# Substitutions in a minibinder against a Halapricum twin-arginine translocation signal domain-containing protein

Target sequence: MRRRRFLTGAATGAVVGTAGCIGGEVILTKDEMVPVPPEDGRIFELPSDGDEIEYIARDDRPFSVYVFGSDSALEAYKMYIDEDEETPDDRPSGVDSLSKRTVMLRGSPDELHEASTENKGREPLNVDGTGYLVLDNSNYESDPSANDERLTVQLTLKVVSSTLPI

Starting minibinder, 82 residues: MSEELKEAKEVLYRFLIKLYGDDKDLREKAIKIVKKYGLDDEYAKLKKAIKDFKENDDDESAEEVNKRAKEIIEKIKERENQ

Predicted complex (target, then binder):
């Protein structure tokens, strides 16, 4: 019998009334310009206790954002872009569904390219353990023509821990 | 966030993406924000940091650009609330 995930007992009352618990706790925040050299990727470790992610990434040029859900997927990415002899001929798989290619913002006179979580909002981060967000300026994409110049990606990133069991 | 702070952040982020390029309209918007909030010294430091990053192209100079940009955003927040 159980059970209800709702706590009625000790943690009840006024503490439950704290609306500040809604939406969890932000445990990682990035809001910065990120240079990404040609043929390289900038890697951000996502905390293992993170439950939700929100990101917006922009630059003057098209690029990709990858989310890898395991160390082995990240290592395969690194080996592929470094062109190690052990790297397979084909691009390895293993990117998470949060990964996105930028799209050009319509109507912008600046021709900005943006990748973001759905509606620039918070999405589930369904990664067991440590995840990785990568700003990619490499040949990992099938079209290598766009990666001969440094990106200066403006990244807004938040990871949230949803702390309330129901 | 106030509408004015949102606009200031947008101008600053586009300024950083272009690394203080030759976009005249963006530069004029940045100067208006600088004068409105009294940020001439901070803007000069940001411009120097961008110049150093263009010359050195390394992680330390990129971090300096981010530091100066963050200081501008924080001062706008402080002065907007005054």
């Amino acid at each position: 019998m159980r059970r209800r995930r709702f706590l009625t007992g000790a943690a009840t009352g006024a503490v439950v009334g704290t609306a500040g618990c809604i939406g969890g706790e932000v445990i990682l925040t990035k809001d910065e310009m990120v240079p990404v050299p040609p043929e390289d990727g900038r890697i951000f470790e996502l905390p293992s206790d993170g439950d939700e992610i929100e990101y917006i990434a922009r630059d003057d040029r098209p690029f990709s954002v990858y989310v890898f859900g395991s160390d082995s997927a990240l290592e395969a990415y690194k080996m592929y872009i470094d062109e190690d002899e052990e790297t397979p001929d084909d691009r390895p798989s293993g990117v998470d569904s949060l990964s996105k290619r930028t799209v050009m913002l319509r109507g912008s006179p600046d021709e900005l390219h943006e990748a973001s979580t759905e509606n620039k909002g918070r999405e589930p981060l369904n990664v067991d353990g440590t995840g990785y967000l990568v700003l990619d300026n490499s040949n990992y994409e099938s079209d290598p023509s766009a990666n001969d110049e440094r990106l200066t990606v403006q990244l807004t990133l938040k990871v949230v821990s949803s702390t309330l069991p129901i | 966030m106030s509408e004015e702070l949102k606009e200031a952040k947008e101008v600053l982020y586009r300024f950083l993406i272009k690394l203080y390029g030759d976009d005249k309209d963006l530069r004029e918007k940045a100067i208006k924000i600088v004068k409105k909030y009294g940020l001439d010294d901070e803007y000069a430091k940001l411009k120097k940091a961008i110049k150093d990053f263009k010359e050195n192209d390394d992680d330390e100079s990129a971090e300096e650009v981010n530091k100066r940009a963050k200081e501008i955003i924080e001062k706008i927040k402080e002065r907007e609330n005054q």

The site on the Halapricum protein lay across several strands and their neighboring loops. The target's Met33 and Pro35 formed a nonpolar patch near Thr152 and Gln154, with charged residues around them, including Asp31, Arg42, Arg58, Asp60, Asp110 and Arg150. Helix 1 of the binder ran past the target's Asp31, Arg58 and Asp110, while helices 3 and 4 covered the nonpolar patch.

All structures and binding outcomes here came from computation, not measurement. Each round was made from, and compared with, the best design so far, called the incumbent.

## The loop facing target Arg150

Round 1 introduced D57G, which was predicted to improve binding. The binder's Asp57, in the loop between helices 3 and 4, had formed a salt bridge with target Arg150, whereas glycine only grazed that residue. The loss of a salt bridge did not explain the gain. Glycine allows backbone angles that other residues resist, so it may have relaxed the loop. D57G was carried forward.

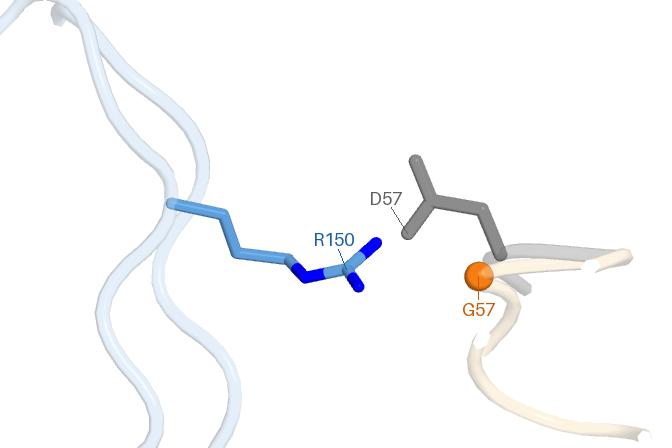
D57G beside target Arg150, with the old side chain in gray, the new residue in orange and the target in blue. In every panel, a dashed line is a polar contact in that particular model; some don't hold up in repeat predictions, and the text doesn't count them.

## Helix 1 and its flanking loops

In round 2, I17L was predicted to be strongly deleterious. The binder's Ile17 had nestled against target Arg58, Asp59, Asp60, Leu112 and Gln154, with a backbone hydrogen bond to Thr152. The leucine variant could not be placed reliably on the target and was dropped. The two side chains are equal in size and similarly nonpolar, but isoleucine branches closer to the backbone, which suggested that shape mattered here.

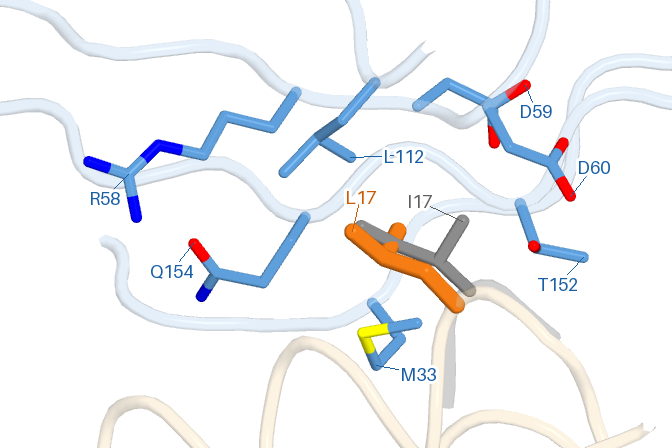
I17L among target Met33, Arg58, Asp59, Asp60, Leu112, Thr152 and Gln154.

Round 3 combined L16M, D23A and K70V, and the set was predicted to impair binding severely. In the incumbent, Leu16 of helix 1 had lightly brushed target Met33, Thr152 and Gln154, and Lys70 of helix 4 had just reached target Asp31. The binder's loop residue Asp23 had sat near the like-charged target Asp110. Any relief from removing that repulsion was apparently outweighed, but the variant had no dependable pose and no single substitution could be blamed. The incumbent stayed.

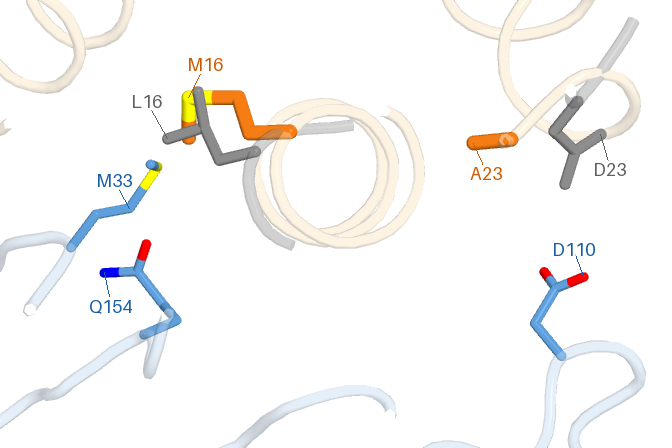
L16M and D23A with target Met33, Asp110 and Gln154.

M1E, in round 4, was predicted to be beneficial. Neither methionine nor glutamate at the binder's N-terminus kept a lasting contact with the target, and elsewhere the binder's Arg14 stopped resting against target Leu112. These contacts did not account for the improvement, although a negative charge near the start of a helix can stabilize it. M1E joined D57G in the incumbent.

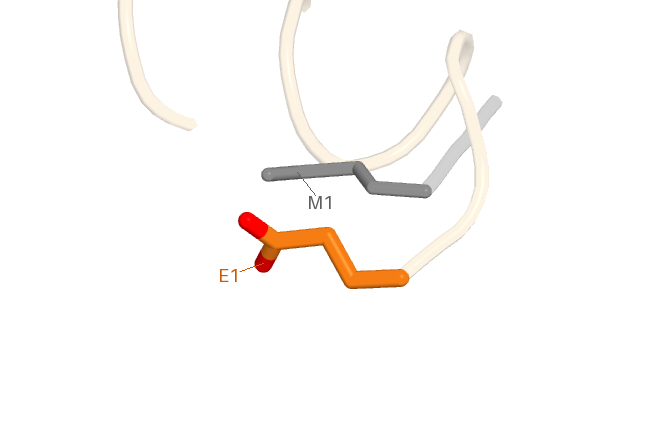
M1E, with no target residue close enough to be drawn.

## Helices 3 and 4 and the target's Met33 patch

Round 5 tested F53Q, and the predicted effect was highly deleterious. From helix 3, the binder's Phe53 had lain against target Met33, Pro35, Arg150 and Thr152. With glutamine, no trustworthy arrangement of the complex emerged. A flexible polar amide was probably a poor replacement for a broad aromatic ring over methionine and proline. Phe53 was retained.

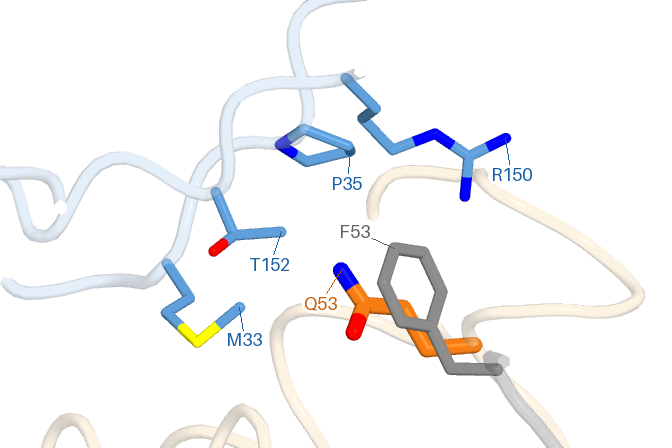
F53Q beside target Met33, Pro35, Arg150 and Thr152.

Together, E10D, D40S and A62I were predicted to impair binding greatly in round 6. On helix 1, the shorter Asp10 preserved the salt bridge to target Arg58, while position 40 on helix 3 had no stable target contact before or after. On helix 4, Ala62 had touched target Pro35, and isoleucine extended to Met33 as well.

Packing around target Met33 changed: the binder's Phe53 and Val65 lost it, while Tyr13 and Ile17 gained it. The binder's Arg14 also regained target Leu112. Crowding by isoleucine was a plausible cause, but its effect could not be separated from those of the other substitutions. None was kept.

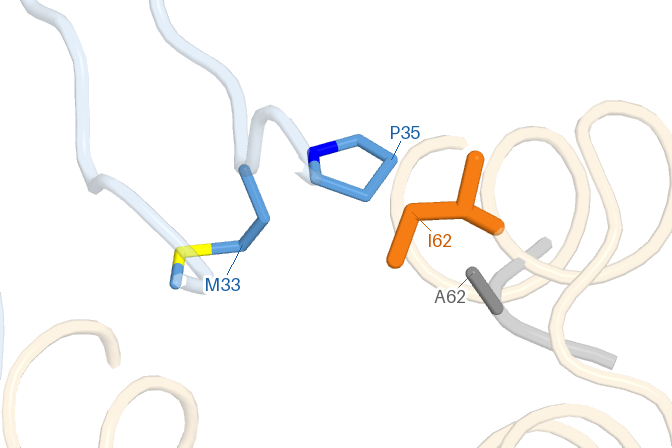
A62I against target Met33 and Pro35.

Round 7 made A62M alone, which was predicted to be deleterious. Where alanine had met only target Pro35, methionine also reached Met33 and Thr152. Again the binder's Phe53 and Val65 came away from target Met33, its Tyr13 moved onto that residue, and its Arg14 regained target Leu112. Tyr13 also lost its hydrogen bond to target Asp31.

Both larger residues tried at position 62 thus added contacts of their own while neighbors lost theirs. Alanine, which was retained, probably suited the position by leaving room for the surrounding side chains.

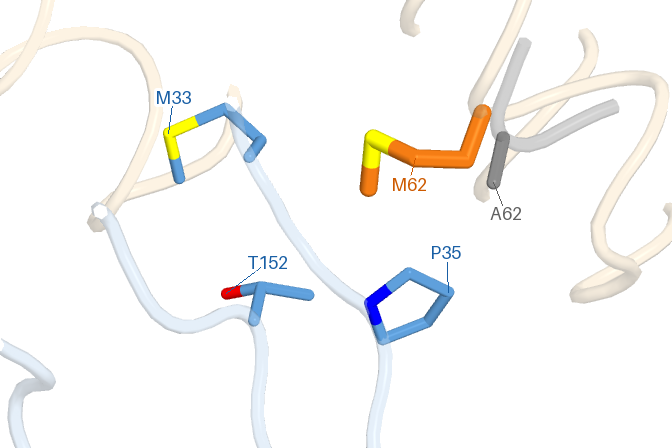
A62M with target Met33, Pro35 and Thr152.

In round 8, D40T was predicted to impair binding. Neither aspartate nor threonine at this helix 3 position engaged the target consistently, so the contacts offered no explanation. Threonine, like the serine in round 6, removed a negative charge, and an effect on the binder's own fold or electrostatics was possible. The incumbent kept Asp40.

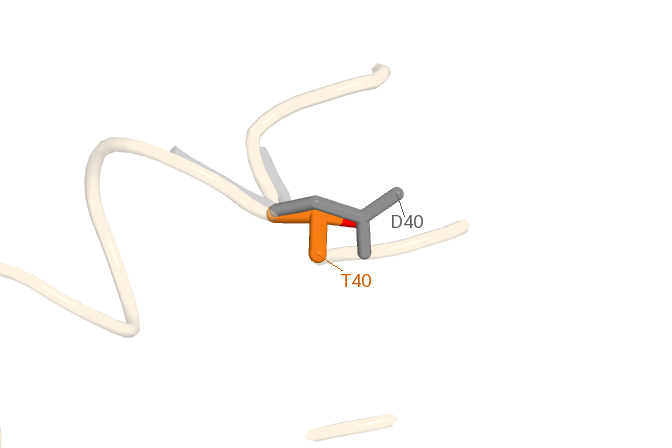
D40T, with the old binder laid onto the new pose and no target residue near enough to be drawn.

## Contacts with the target's Asp31 strand and Asp110 loop

Round 9 brought Y13R, I17F and D22S, a combination predicted to be strongly deleterious. On helix 1, Tyr13 had hydrogen-bonded to target Asp31 and leaned on both Asp31 and Gln154. The binder's Ile17 had occupied its niche by target Arg58 and Leu112, while its loop residue Asp22 had no persistent contact.

The variant found no convincing position on the target and was set aside. Arginine might in principle have paired with target Asp31, but any such benefit did not rescue the set. A poor fit for the bulkier phenylalanine would agree with round 2, though this round did not isolate it.

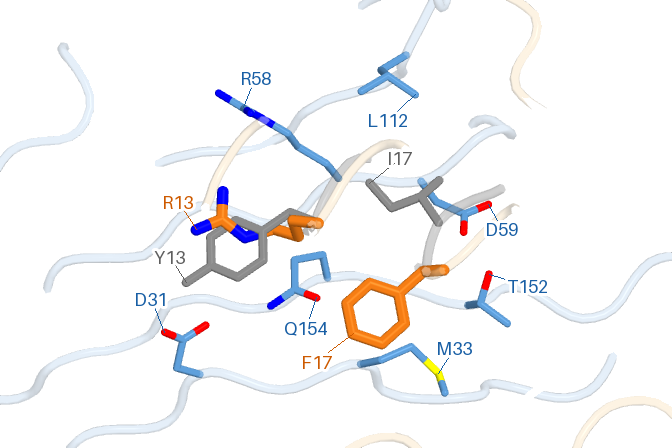
I17F and Y13R laid onto the earlier design's pose, with target Asp31, Met33, Arg58, Asp59, Leu112, Thr152 and Gln154.

For R14H, K54Y and N66I in round 10, the prediction was a large impairment of binding. Arg14 on helix 1 had formed a salt bridge with target Asp110, and Lys54 on helix 3 had only skimmed target Arg150. Asn66 on helix 4 had rested on target Glu32 and Met33, hydrogen-bonding to the latter's backbone.

The new complex was too uncertain to show contacts. Histidine is shorter than arginine and mostly uncharged, and an isoleucine side chain cannot form hydrogen bonds, so either polar interaction may have been lost. The incumbent was unchanged.

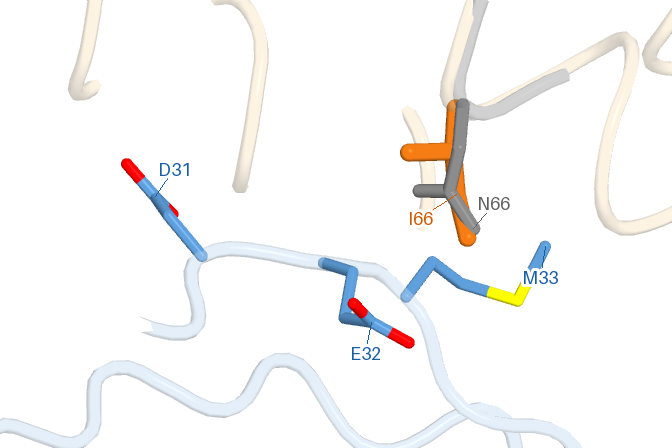
N66I laid onto the earlier design's pose, beside target Asp31, Glu32 and Met33.

## In and around helix 1

Round 11 introduced F15L, Y20I and E28D, which together were predicted to improve binding. These binder positions lay in helix 1, the following loop and helix 2, respectively, and none held a steady target contact before or after. The interface therefore gave no reason for the gain. Replacing aromatic rings with smaller aliphatic groups may have adjusted the binder's internal packing, but the credit belonged to the set. All three entered the incumbent.

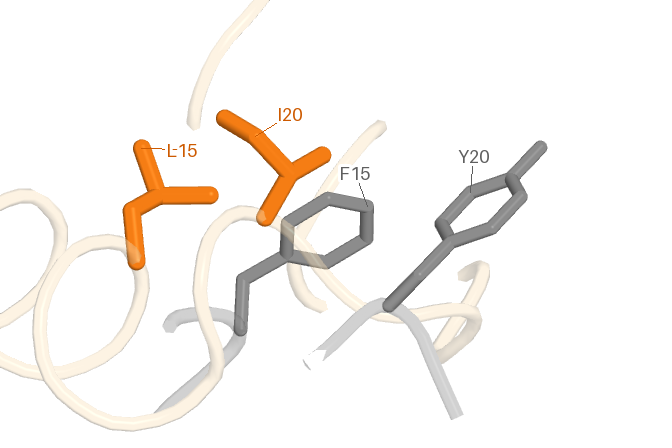
F15L and Y20I, with no target residue within drawing distance.

L16F, K18L and D23S followed in round 12 and were predicted to be highly deleterious. In this incumbent, Leu16 lay against target Met33, and the binder's Asp23 remained near target Asp110. The binder's Lys18 ran along target Asp60 and Asp110, making a salt bridge to the former and a hydrogen bond to the latter's backbone.

No reliable pose was obtained, and the set was discarded. Leucine could not supply lysine's charge or side-chain hydrogen bond to these acidic loops, and phenylalanine may have crowded target Met33. As in round 3, Asp23 was replaced alongside Leu16, so its own contribution remained unknown.

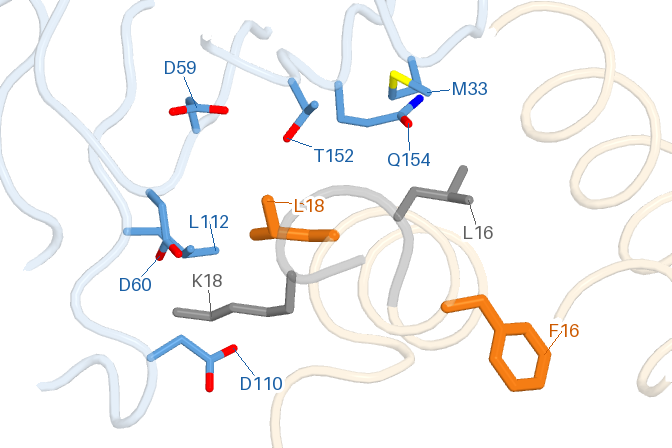
K18L and L16F laid onto the earlier design's pose, with target Met33, Asp59, Asp60, Asp110, Leu112, Thr152 and Gln154.

Round 13 combined R14N, L16F and I17L, and binding was predicted to be severely impaired. The original binder residues had respectively paired with target Asp110, touched Met33 and filled the niche beside Leu112. The variant's placement was unresolved. I17L had been very damaging alone in an earlier incumbent and may have sufficed here, so the round said little about losing the charge at position 14 or adding bulk at 16. The incumbent stood.

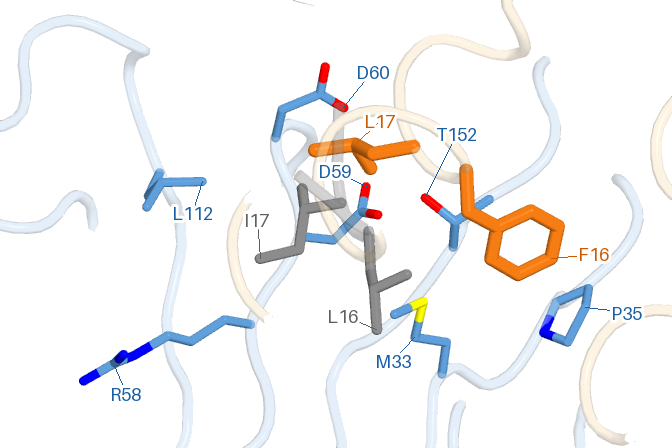
I17L and L16F among target Met33, Pro35, Arg58, Asp59, Asp60, Leu112 and Thr152.

K6R, in round 14, was predicted to be neutral. This position early in helix 1 made no sustained target contact with either side chain. The result was consistent with exchanging one long, positive residue for another outside the interface. The incumbent kept Lys6.

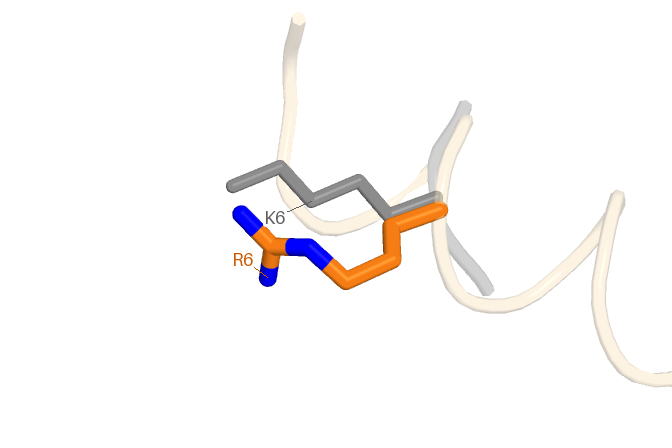
K6R, with no target residue close enough to appear.

Round 15 tested E10Q, L16S and F53D, which were predicted to be strongly deleterious. The binder's Glu10 had formed a salt bridge with target Arg58. Its Leu16 and, from helix 3, Phe53 had both covered target Met33, with the ring also reaching Pro35, Arg150 and Thr152.

The variant yielded no credible complex and was not kept. It had lost a complementary charge and put polar groups in place of nonpolar ones. A penalty for aspartate at position 53 would match the glutamine result in round 5, though the three effects could not be separated.

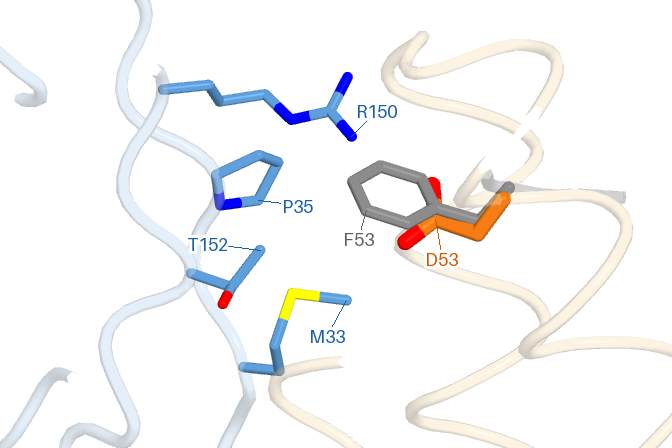
F53D laid onto the earlier design's pose, beside target Met33, Pro35, Arg150 and Thr152.

## The whole interface

The best design was the incumbent from round 11, carrying M1E, F15L, Y20I, E28D and D57G. It was predicted to bind far better than the starting design, and its interface was modelled with confidence.

Final sequence: ESEELKEAKEVLYRLLIKLIGDDKDLRDKAIKIVKKYGLDDEYAKLKKAIKDFKENGDDESAEEVNKRAKEIIEKIKERENQ

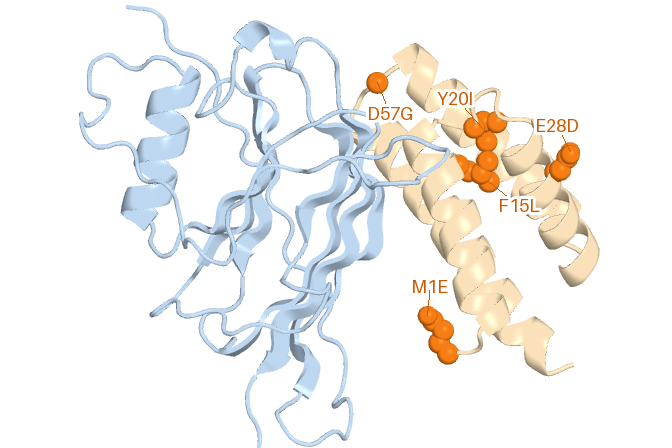
The whole final complex, with the target in pale blue, the binder in pale orange and the side chains that differ from the start as orange spheres.

The predictions most clearly favored two nonpolar anchors on the binder: isoleucine at 17, against target Arg58 to Asp60, Leu112 and Gln154, and phenylalanine at 53, over target Met33 and Pro35. They also favored a small alanine at 62, apparently leaving room for the binder's Phe53 and Val65 to reach target Met33.

The favored design surrounded these anchors with complementary chemistry. Its acidic Glu10 faced target Arg58, and its own Asp59 faced target Arg42. Its basic Arg14 and Lys18 met target Asp110 and Asp60. Its Tyr13 and Asn66 hydrogen-bonded to target Asp31 and the Met33 backbone, and its Leu16 added nonpolar cover. Support for these positions was weaker, since they were changed only in combinations or, for Asp59, not at all.

The predictions argued against reshaping position 17, even to leucine, making 53 polar, enlarging 62 or putting threonine at 40. The predicted gains came from a glycine in the loop between helices 3 and 4 and from positions without steady target contact, with the central interface residues left intact.